The target is a deazaflavin-dependent oxidoreductase of the nitroreductase family from the Terrabacteria group, possibly just one domain of it.

Target sequence: MPVIELTTIGRKSGQERAVLLTSPLQEGDTLVVVASRGGDDHHPAWYLNLVQNPQVGVVLKGQPKQQMTARVATSAERERMWPTVTATYKGYAGYQSKTDREIPLVLLEPIS

Starting antibody Fv, with VH and VL each numbered sequentially: VH: EVQLVESGGGLVKPGGSLRLSCAASGFTFSSSDMHWVRQAPGKGLEWVSSISKAGAITYYADSVKGRFTISRDNSGNSLFLQMNSLRVEDTAVYYCARTVVTEIYGRTRRYIDNWGQGTLVTVSS VL: QSVLTQTPSASGTPGQRVTISCSGSRSLFGGPRVYWFQQFPGAAPQLLIYRGDERLSGVPARFSGSKSDTSASLAISGLRSEDEAHYYCAAGEGLVKILVFGGGTKVTVL

The two are predicted to dock like this:
Amino acid sequence: MPVIELTTIGRKSGQERAVLLTSPLQEGDTLVVVASRGGDDHHPAWYLNLVQNPQVGVVLKGQPKQQMTARVATSAERERMWPTVTATYKGYAGYQSKTDREIPLVLLEPIS
Amino acid sequence: EVQLVESGGGLVKPGGSLRLSCAASGFTFSSSDMHWVRQAPGKGLEWVSSISKAGAITYYADSVKGRFTISRDNSGNSLFLQMNSLRVEDTAVYYCARTVVTEIYGRTRRYIDNWGQGTLVTVSS
Amino acid sequence: QSVLTQTPSASGTPGQRVTISCSGSRSLFGGPRVYWFQQFPGAAPQLLIYRGDERLSGVPARFSGSKSDTSASLAISGLRSEDEAHYYCAAGEGLVKILVFGGGTKVTVL
């Protein structure tokens, strides 16, 4: 699973916030990331940030930071992708088992 | 005013087929995972099948796998159970039920609350 | 498939405390989807407790739940004649998969 650095705009502060994430699934140039927060009942801050401001920065494999558009997977997309996400890393199924929160999948799409 | 109304039950011979329906109203049907649960006369509750809100993920009890098919029509607010190769042990009241998703103090809660009245399936020679 | 094991019956006189137990695996009870249902004869089940210990709105406070990683309990304090019913524990492993039910406990009010 590739590791990325995701930069979001803090929804309250307006400041850039960076986190390291893994991407268990890629579809073309789209990177899929998981808002699991280890199975916590609350969404991670980076998820809440990108819902409010979907323009995000991404650093992949030592490449220069690029801008991408974040989008929350629809129910149909999540149902299609979740089996692959959990097959890639079974820990995501474990995180989902700990919480009633439907752990979102987020698509990081290239700006074209 | 949430309502789930099952229909399609009846008397059928072993090896026969029935299609059950569950009509939903009073909530956003496409936002709820749905379930079939049955109860044989004088017996306990037995989970039968579940389907995800978008319809792409289905699960079945081992006792019905390969014989029953769960499906949904989100535009028509309806849940279905196609029951093939029926056996005497499939005799039961069949309930549909929904998963409620709500937030309490900023935390998500999930539970099975609204159940239909049930429809009786009798499999007998 | 996973199994939940319940005591088959319990009884008490009005005003007493009755406790019903349910045992199951860590994969079922280690998560939040643990439920108790009440069922009267001829009626559909009704939810009492979710998350192992949270009462659904409108459920009397005399009903209380607790759970561990391998068991769940329902207690009825101040037992009343209208509490005579079957009670089922249930658990889910995932968001969509799977309600597993215990065999039920018939509570009799003497």

All structures and outcomes here are computational predictions, untested by experiment.

What does VH I57H/R109N do to the starting design?

Prediction: The modelled interface deteriorates sharply. In CDR-H2, VH I57 lies against the target's helical E79, while VH R109 in CDR-H3 only grazes the target's D41 and D100. The mutant cannot be placed reliably on the target, so there are no new contacts to explain the loss or assign it to either mutation.

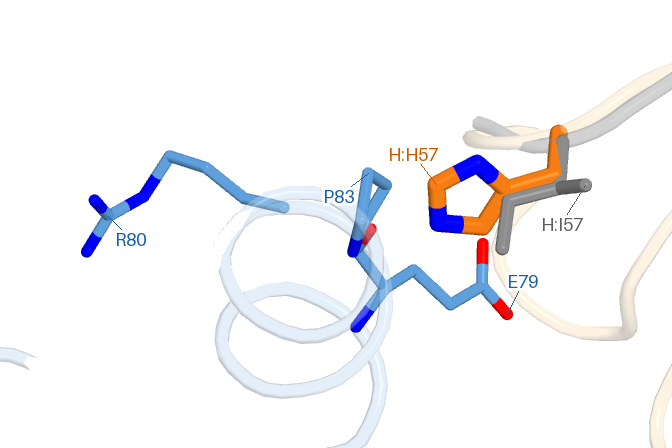
VH I57H, laid onto the parent's pose near target E79, R80 and P83, with the old side chain gray, the new one orange and target residues blue. These views use one predicted model apiece and draw its polar contacts as dashes; a bond that most other predictions lack is treated as absent in the text.

How does VH T108F compare with the starting design?

Prediction: It is expected to be a stronger binder. The CDR-H3 threonine rests against target D100 and R101, whereas phenylalanine lies against H43 and R101. A broad aromatic ring plausibly suits the flat imidazole and guanidinium groups of these loop residues. This mutant becomes the parent sequence.

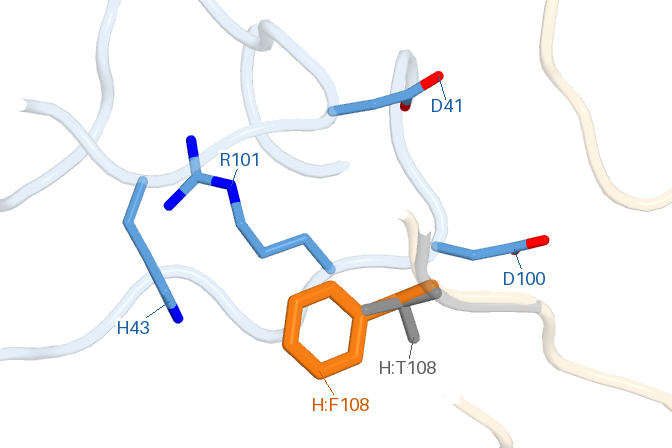
VH T108F with target D41, H43, D100 and R101.

What happens when VH K53S is combined with VL P32N?

Prediction: Predicted binding is much weaker. VH K53 touches target S75, hydrogen-bonds to E79 through its backbone and forms a salt bridge with E102. Serine keeps none of these, and neighbouring CDR-H2 contacts loosen. In CDR-L1, proline's fit against target K98, T99 and D100 gives way to asparagine touching K98 and hydrogen-bonding to the S97 and K98 backbone. Either change could contribute, and the parent sequence stays.

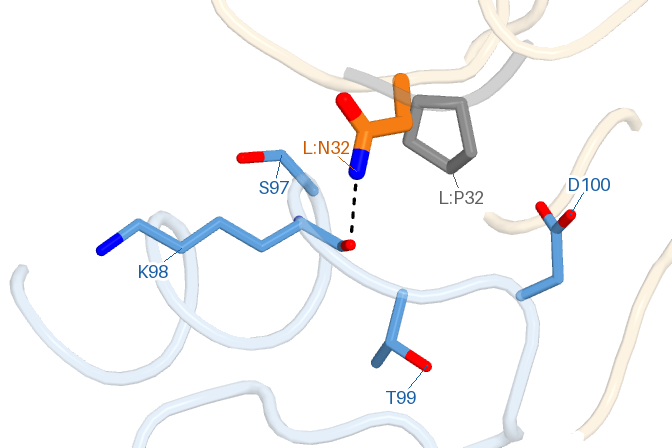
VL P32N with target S97, K98, T99 and D100.

What is the effect of VH K53E alone?

Prediction: The mutant comes out far behind in the prediction. Glutamate merely brushes target S75, the bonds to E79 and E102 disappear, and VH S52 also lets go of E79. New CDR-H3 contacts with target D41 and H42 do not compensate. The likely cause is an acid replacing a positive charge beside two target glutamates.

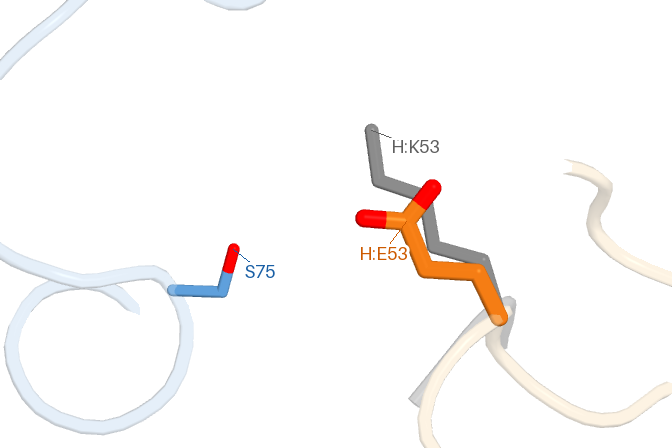
VH K53E near target S75, with the old binder laid onto the new pose.

How does VH S52L/VL L95F fare?

Prediction: The modelled interface improves. VH L52 gives up serine's hydrogen bond to target E79 but still sits against it, while VH I57 gains a backbone hydrogen bond to E79 and contact with P83. In CDR-L3, phenylalanine retains leucine's contacts with target Q96 and E102 and also reaches D100 and R101. Larger nonpolar surfaces may fill both sites better, though their separate contributions are unknown. Both mutations enter the parent sequence.

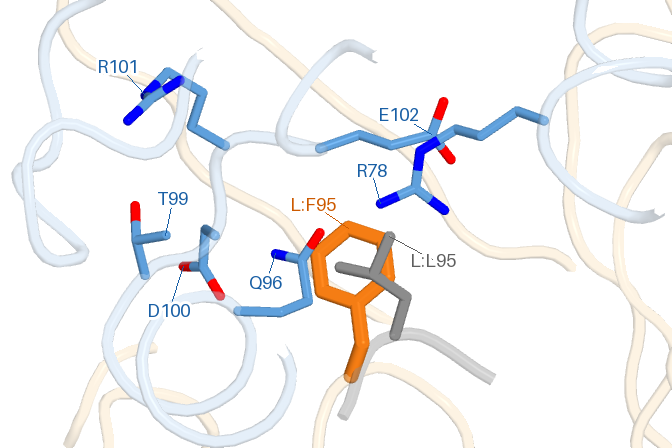
VL L95F with target R78, Q96, T99, D100, R101 and E102.

What follows from VH K53Q/VL P32H?

Prediction: This is a much poorer predicted binder. Glutamine keeps the backbone bond to target E79 and adds a hydrogen bond to S75, but cannot form lysine's salt bridge with E102. Histidine only skims target K98, where proline fitted along K98 to D100. Lost charge pairing, lost shape fit or both may be responsible.

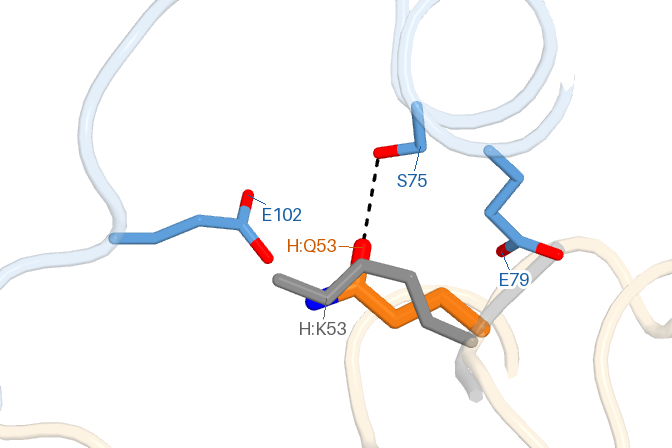
VH K53Q with target S75, E79 and E102.

What do two tyrosines, VH L52Y/R110Y, bring?

Prediction: Predicted binding is far weaker, although the contacts at both positions look similar. VH Y52 still meets target E79, and VH Y110 in CDR-H3 keeps arginine's contact and backbone bond with D100. VL F95, however, loses D100 and R101. Extra bulk or the removal of a positive charge near D100 might matter, but the contacts do not settle it.

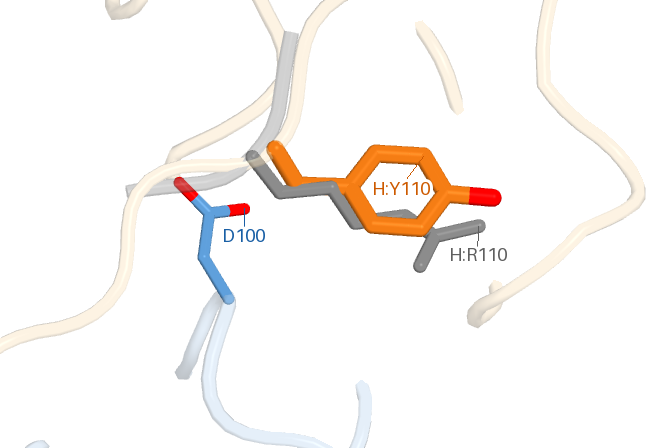
VH R110Y with target D100.

How does VH F108Y/VL P32N compare with the parent sequence?

Prediction: It falls well behind in the prediction. Tyrosine hydrogen-bonds to target H43 where phenylalanine lay against it, and still touches D100 and R101. Asparagine exchanges proline's fit along target K98 to D100 for a hydrogen bond to the K98 backbone, and VL F95 loses D100 and R101. Every mutant lacking VL P32 has fared badly, which suggests the proline matters, but each also carries another mutation.

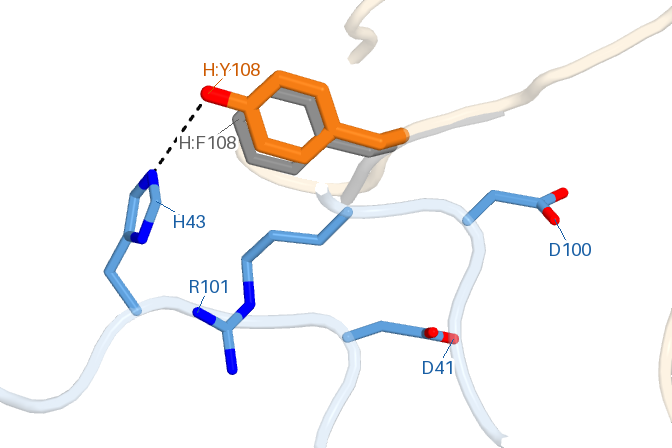
VH F108Y with target D41, H43, D100 and R101.

What changes with VH I57L/VL G31A?

Prediction: Predicted binding is essentially unchanged. Leucine preserves isoleucine's contact and backbone bond with target E79, though it loses P83. In CDR-L1, alanine is as marginal to target S97 as glycine was. These conservative changes appear tolerated together, but neither is carried forward.

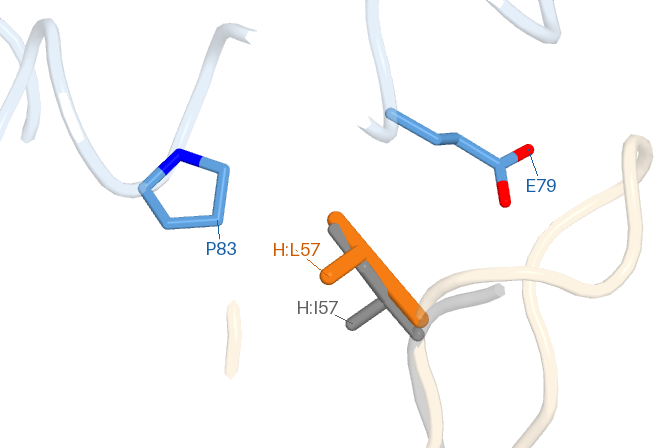
VH I57L with target E79 and P83.

Where does VH L52S/G106D leave the design?

Prediction: The modelled interface deteriorates greatly. Serine regains its hydrogen bond to target E79, but VH I57 loses its backbone bond to E79 and its contact with P83, suggesting that leucine supports this neighbour. At VH position 106 in CDR-H3, aspartate, like glycine, hardly reaches target D41 and H42. Its charge near D41, or the loss of glycine's flexibility, could also be costly.

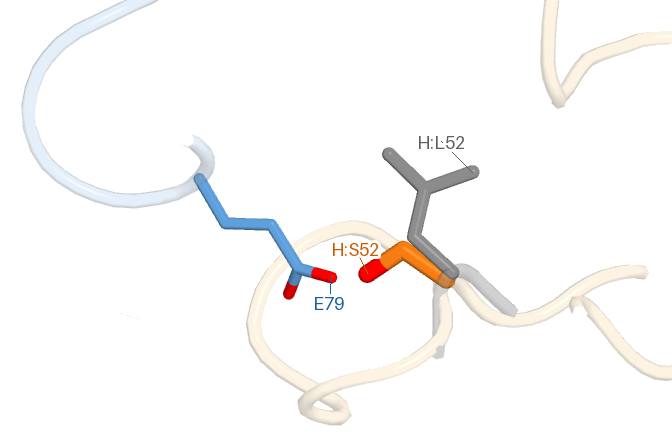
VH L52S with target E79.

What is the result of VH A54G/R110H?

Prediction: The mutant is expected to be a far weaker binder. In the parent sequence, VH A54 nestles against target S75, A76 and E79, and VH R110 lies against D100; their backbones bond to E79 and D100 respectively. No dependable binding arrangement emerges for the mutant, so whether the missing methyl group or the missing arginine matters more is unknown.

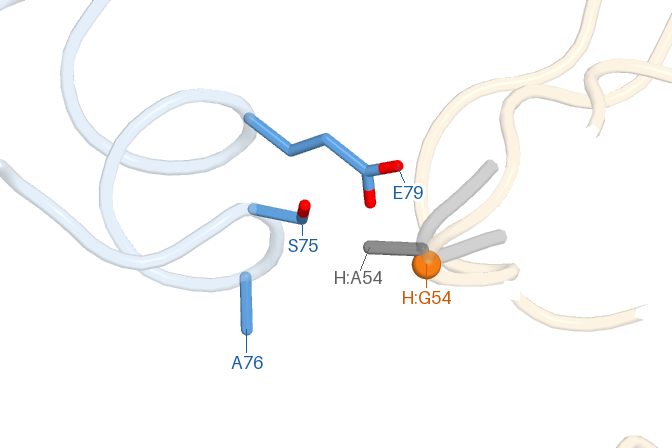
VH A54G with target S75, A76 and E79.

How does VH A56L/I104S perform?

Prediction: It is a better predicted binder. VH A56 offers only a backbone bond to target E79; leucine keeps it and adds side-chain contact with A76 and E79. VH position 104 in CDR-H3 makes no consistent target contact as isoleucine or serine, and VL F95 loses R101. Fuller coverage of the helix is the likelier explanation, though leucine is not tested alone. Both mutations join the parent sequence.

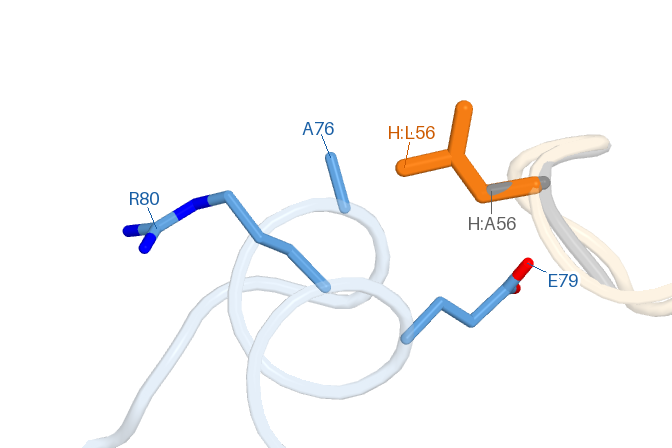
VH A56L with target A76, E79 and R80.

What does VH L52E do by itself?

Prediction: Predicted binding becomes much weaker. Leucine rests against target E79, whereas glutamate leaves it and scarcely reaches S75. VH K53 loses S75 and its backbone bond to E79, and VH A54 loses S75. Repulsion between the glutamates probably displaces CDR-H2, and added CDR-H3 contacts with target D41 and D100 do not make up for it.

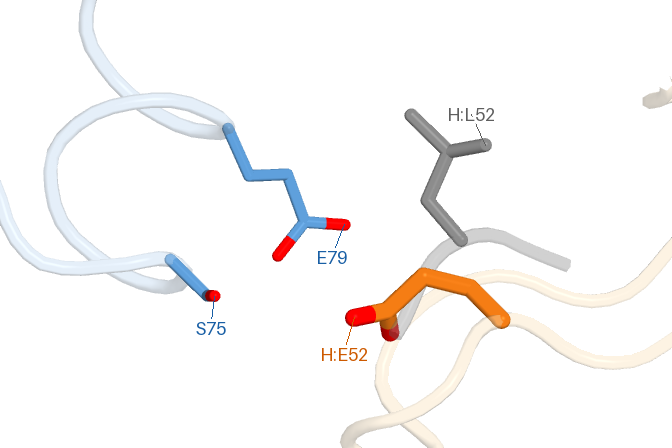
VH L52E with target S75 and E79.

How does CDR-H2 respond to VH G55Y/L56R?

Prediction: The modelled interface deteriorates severely. Both original residues bond to target E79 through their backbones, and leucine also covers A76. Tyrosine makes only glancing contact with E79, arginine finds no lasting partner despite its positive charge, and VH K53 loses its backbone bond to E79 too. The turn may need glycine's conformational freedom, or arginine may fit poorly against the helix.

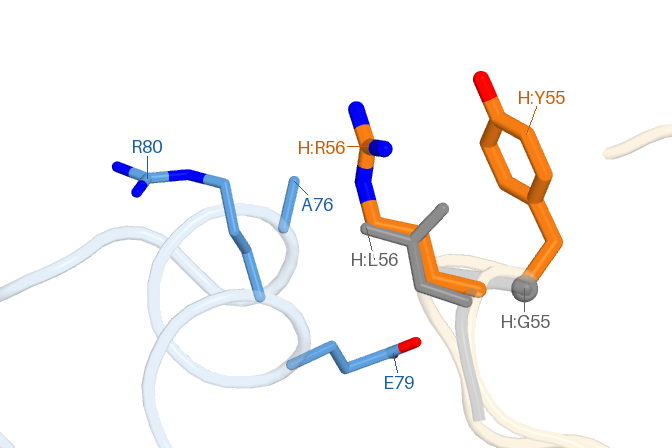
VH G55Y/L56R with target A76, E79 and R80.

What is the effect of VH F108G?

Prediction: The mutant comes out behind in the prediction. Phenylalanine's contacts with target H43 and R101 vanish, and glycine only grazes D41 and D100, although VH R107 gains contact with D41. Together with T108F, this single mutation supports the inference that the ring itself is useful here.

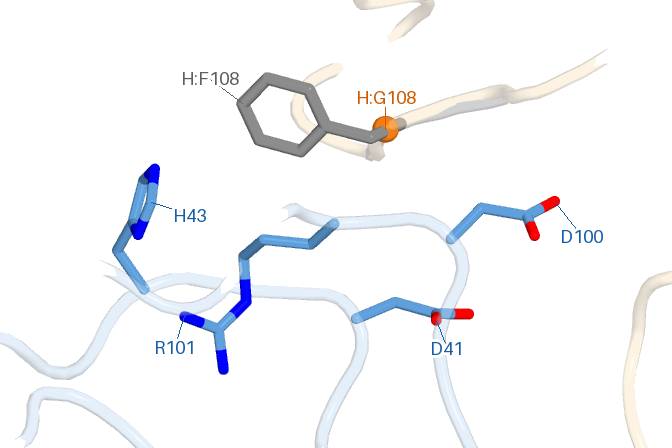
VH F108G with target D41, H43, D100 and R101.

The best design overall carries VH S52L/A56L/I104S/T108F and VL L95F. It is expected to be a much stronger binder than the starting design, and its interface is modelled with confidence.

Final sequence: VH: EVQLVESGGGLVKPGGSLRLSCAASGFTFSSSDMHWVRQAPGKGLEWVSSILKAGLITYYADSVKGRFTISRDNSGNSLFLQMNSLRVEDTAVYYCARTVVTESYGRFRRYIDNWGQGTLVTVSS VL: QSVLTQTPSASGTPGQRVTISCSGSRSLFGGPRVYWFQQFPGAAPQLLIYRGDERLSGVPARFSGSKSDTSASLAISGLRSEDEAHYYCAAGEGFVKILVFGGGTKVTVL

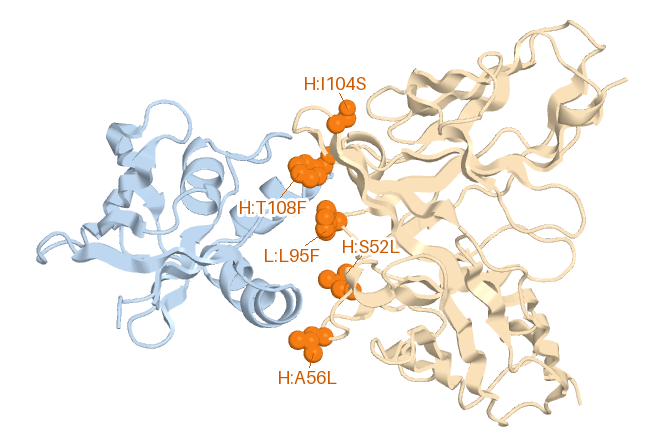
The whole final complex, with the target pale blue, the binder pale orange and side chains that differ from the start as orange spheres.

The predictions favor a binder that grips target E79 with the backbone of VH residues 53 to 57 and covers the surrounding helix with aliphatic side chains. That means leucine at VH 52 and 56, alanine at 54, glycine at 55, and isoleucine or leucine at 57. VH 53 is best kept as lysine, paired with target E102.

Around the target's loops, they favor phenylalanine at VH 108 against H43 and R101, and phenylalanine at VL 95 against Q96 and E102. VL P32 supplies a compact fit along K98 to D100. Arginines suit the acidic patch: VL R33 forms a salt bridge with D100, VL R51 pairs with D41 and D100, and VH R110 lies against D100. Support for many of these choices comes from paired mutations or, for VL R33 and R51, from contacts alone.

The clearest things to avoid are glutamate at VH 52 or 53 and removal of the ring at VH 108. The predictions also caution against crowding the CDR-H2 turn or trading a close nonpolar fit for a new hydrogen bond.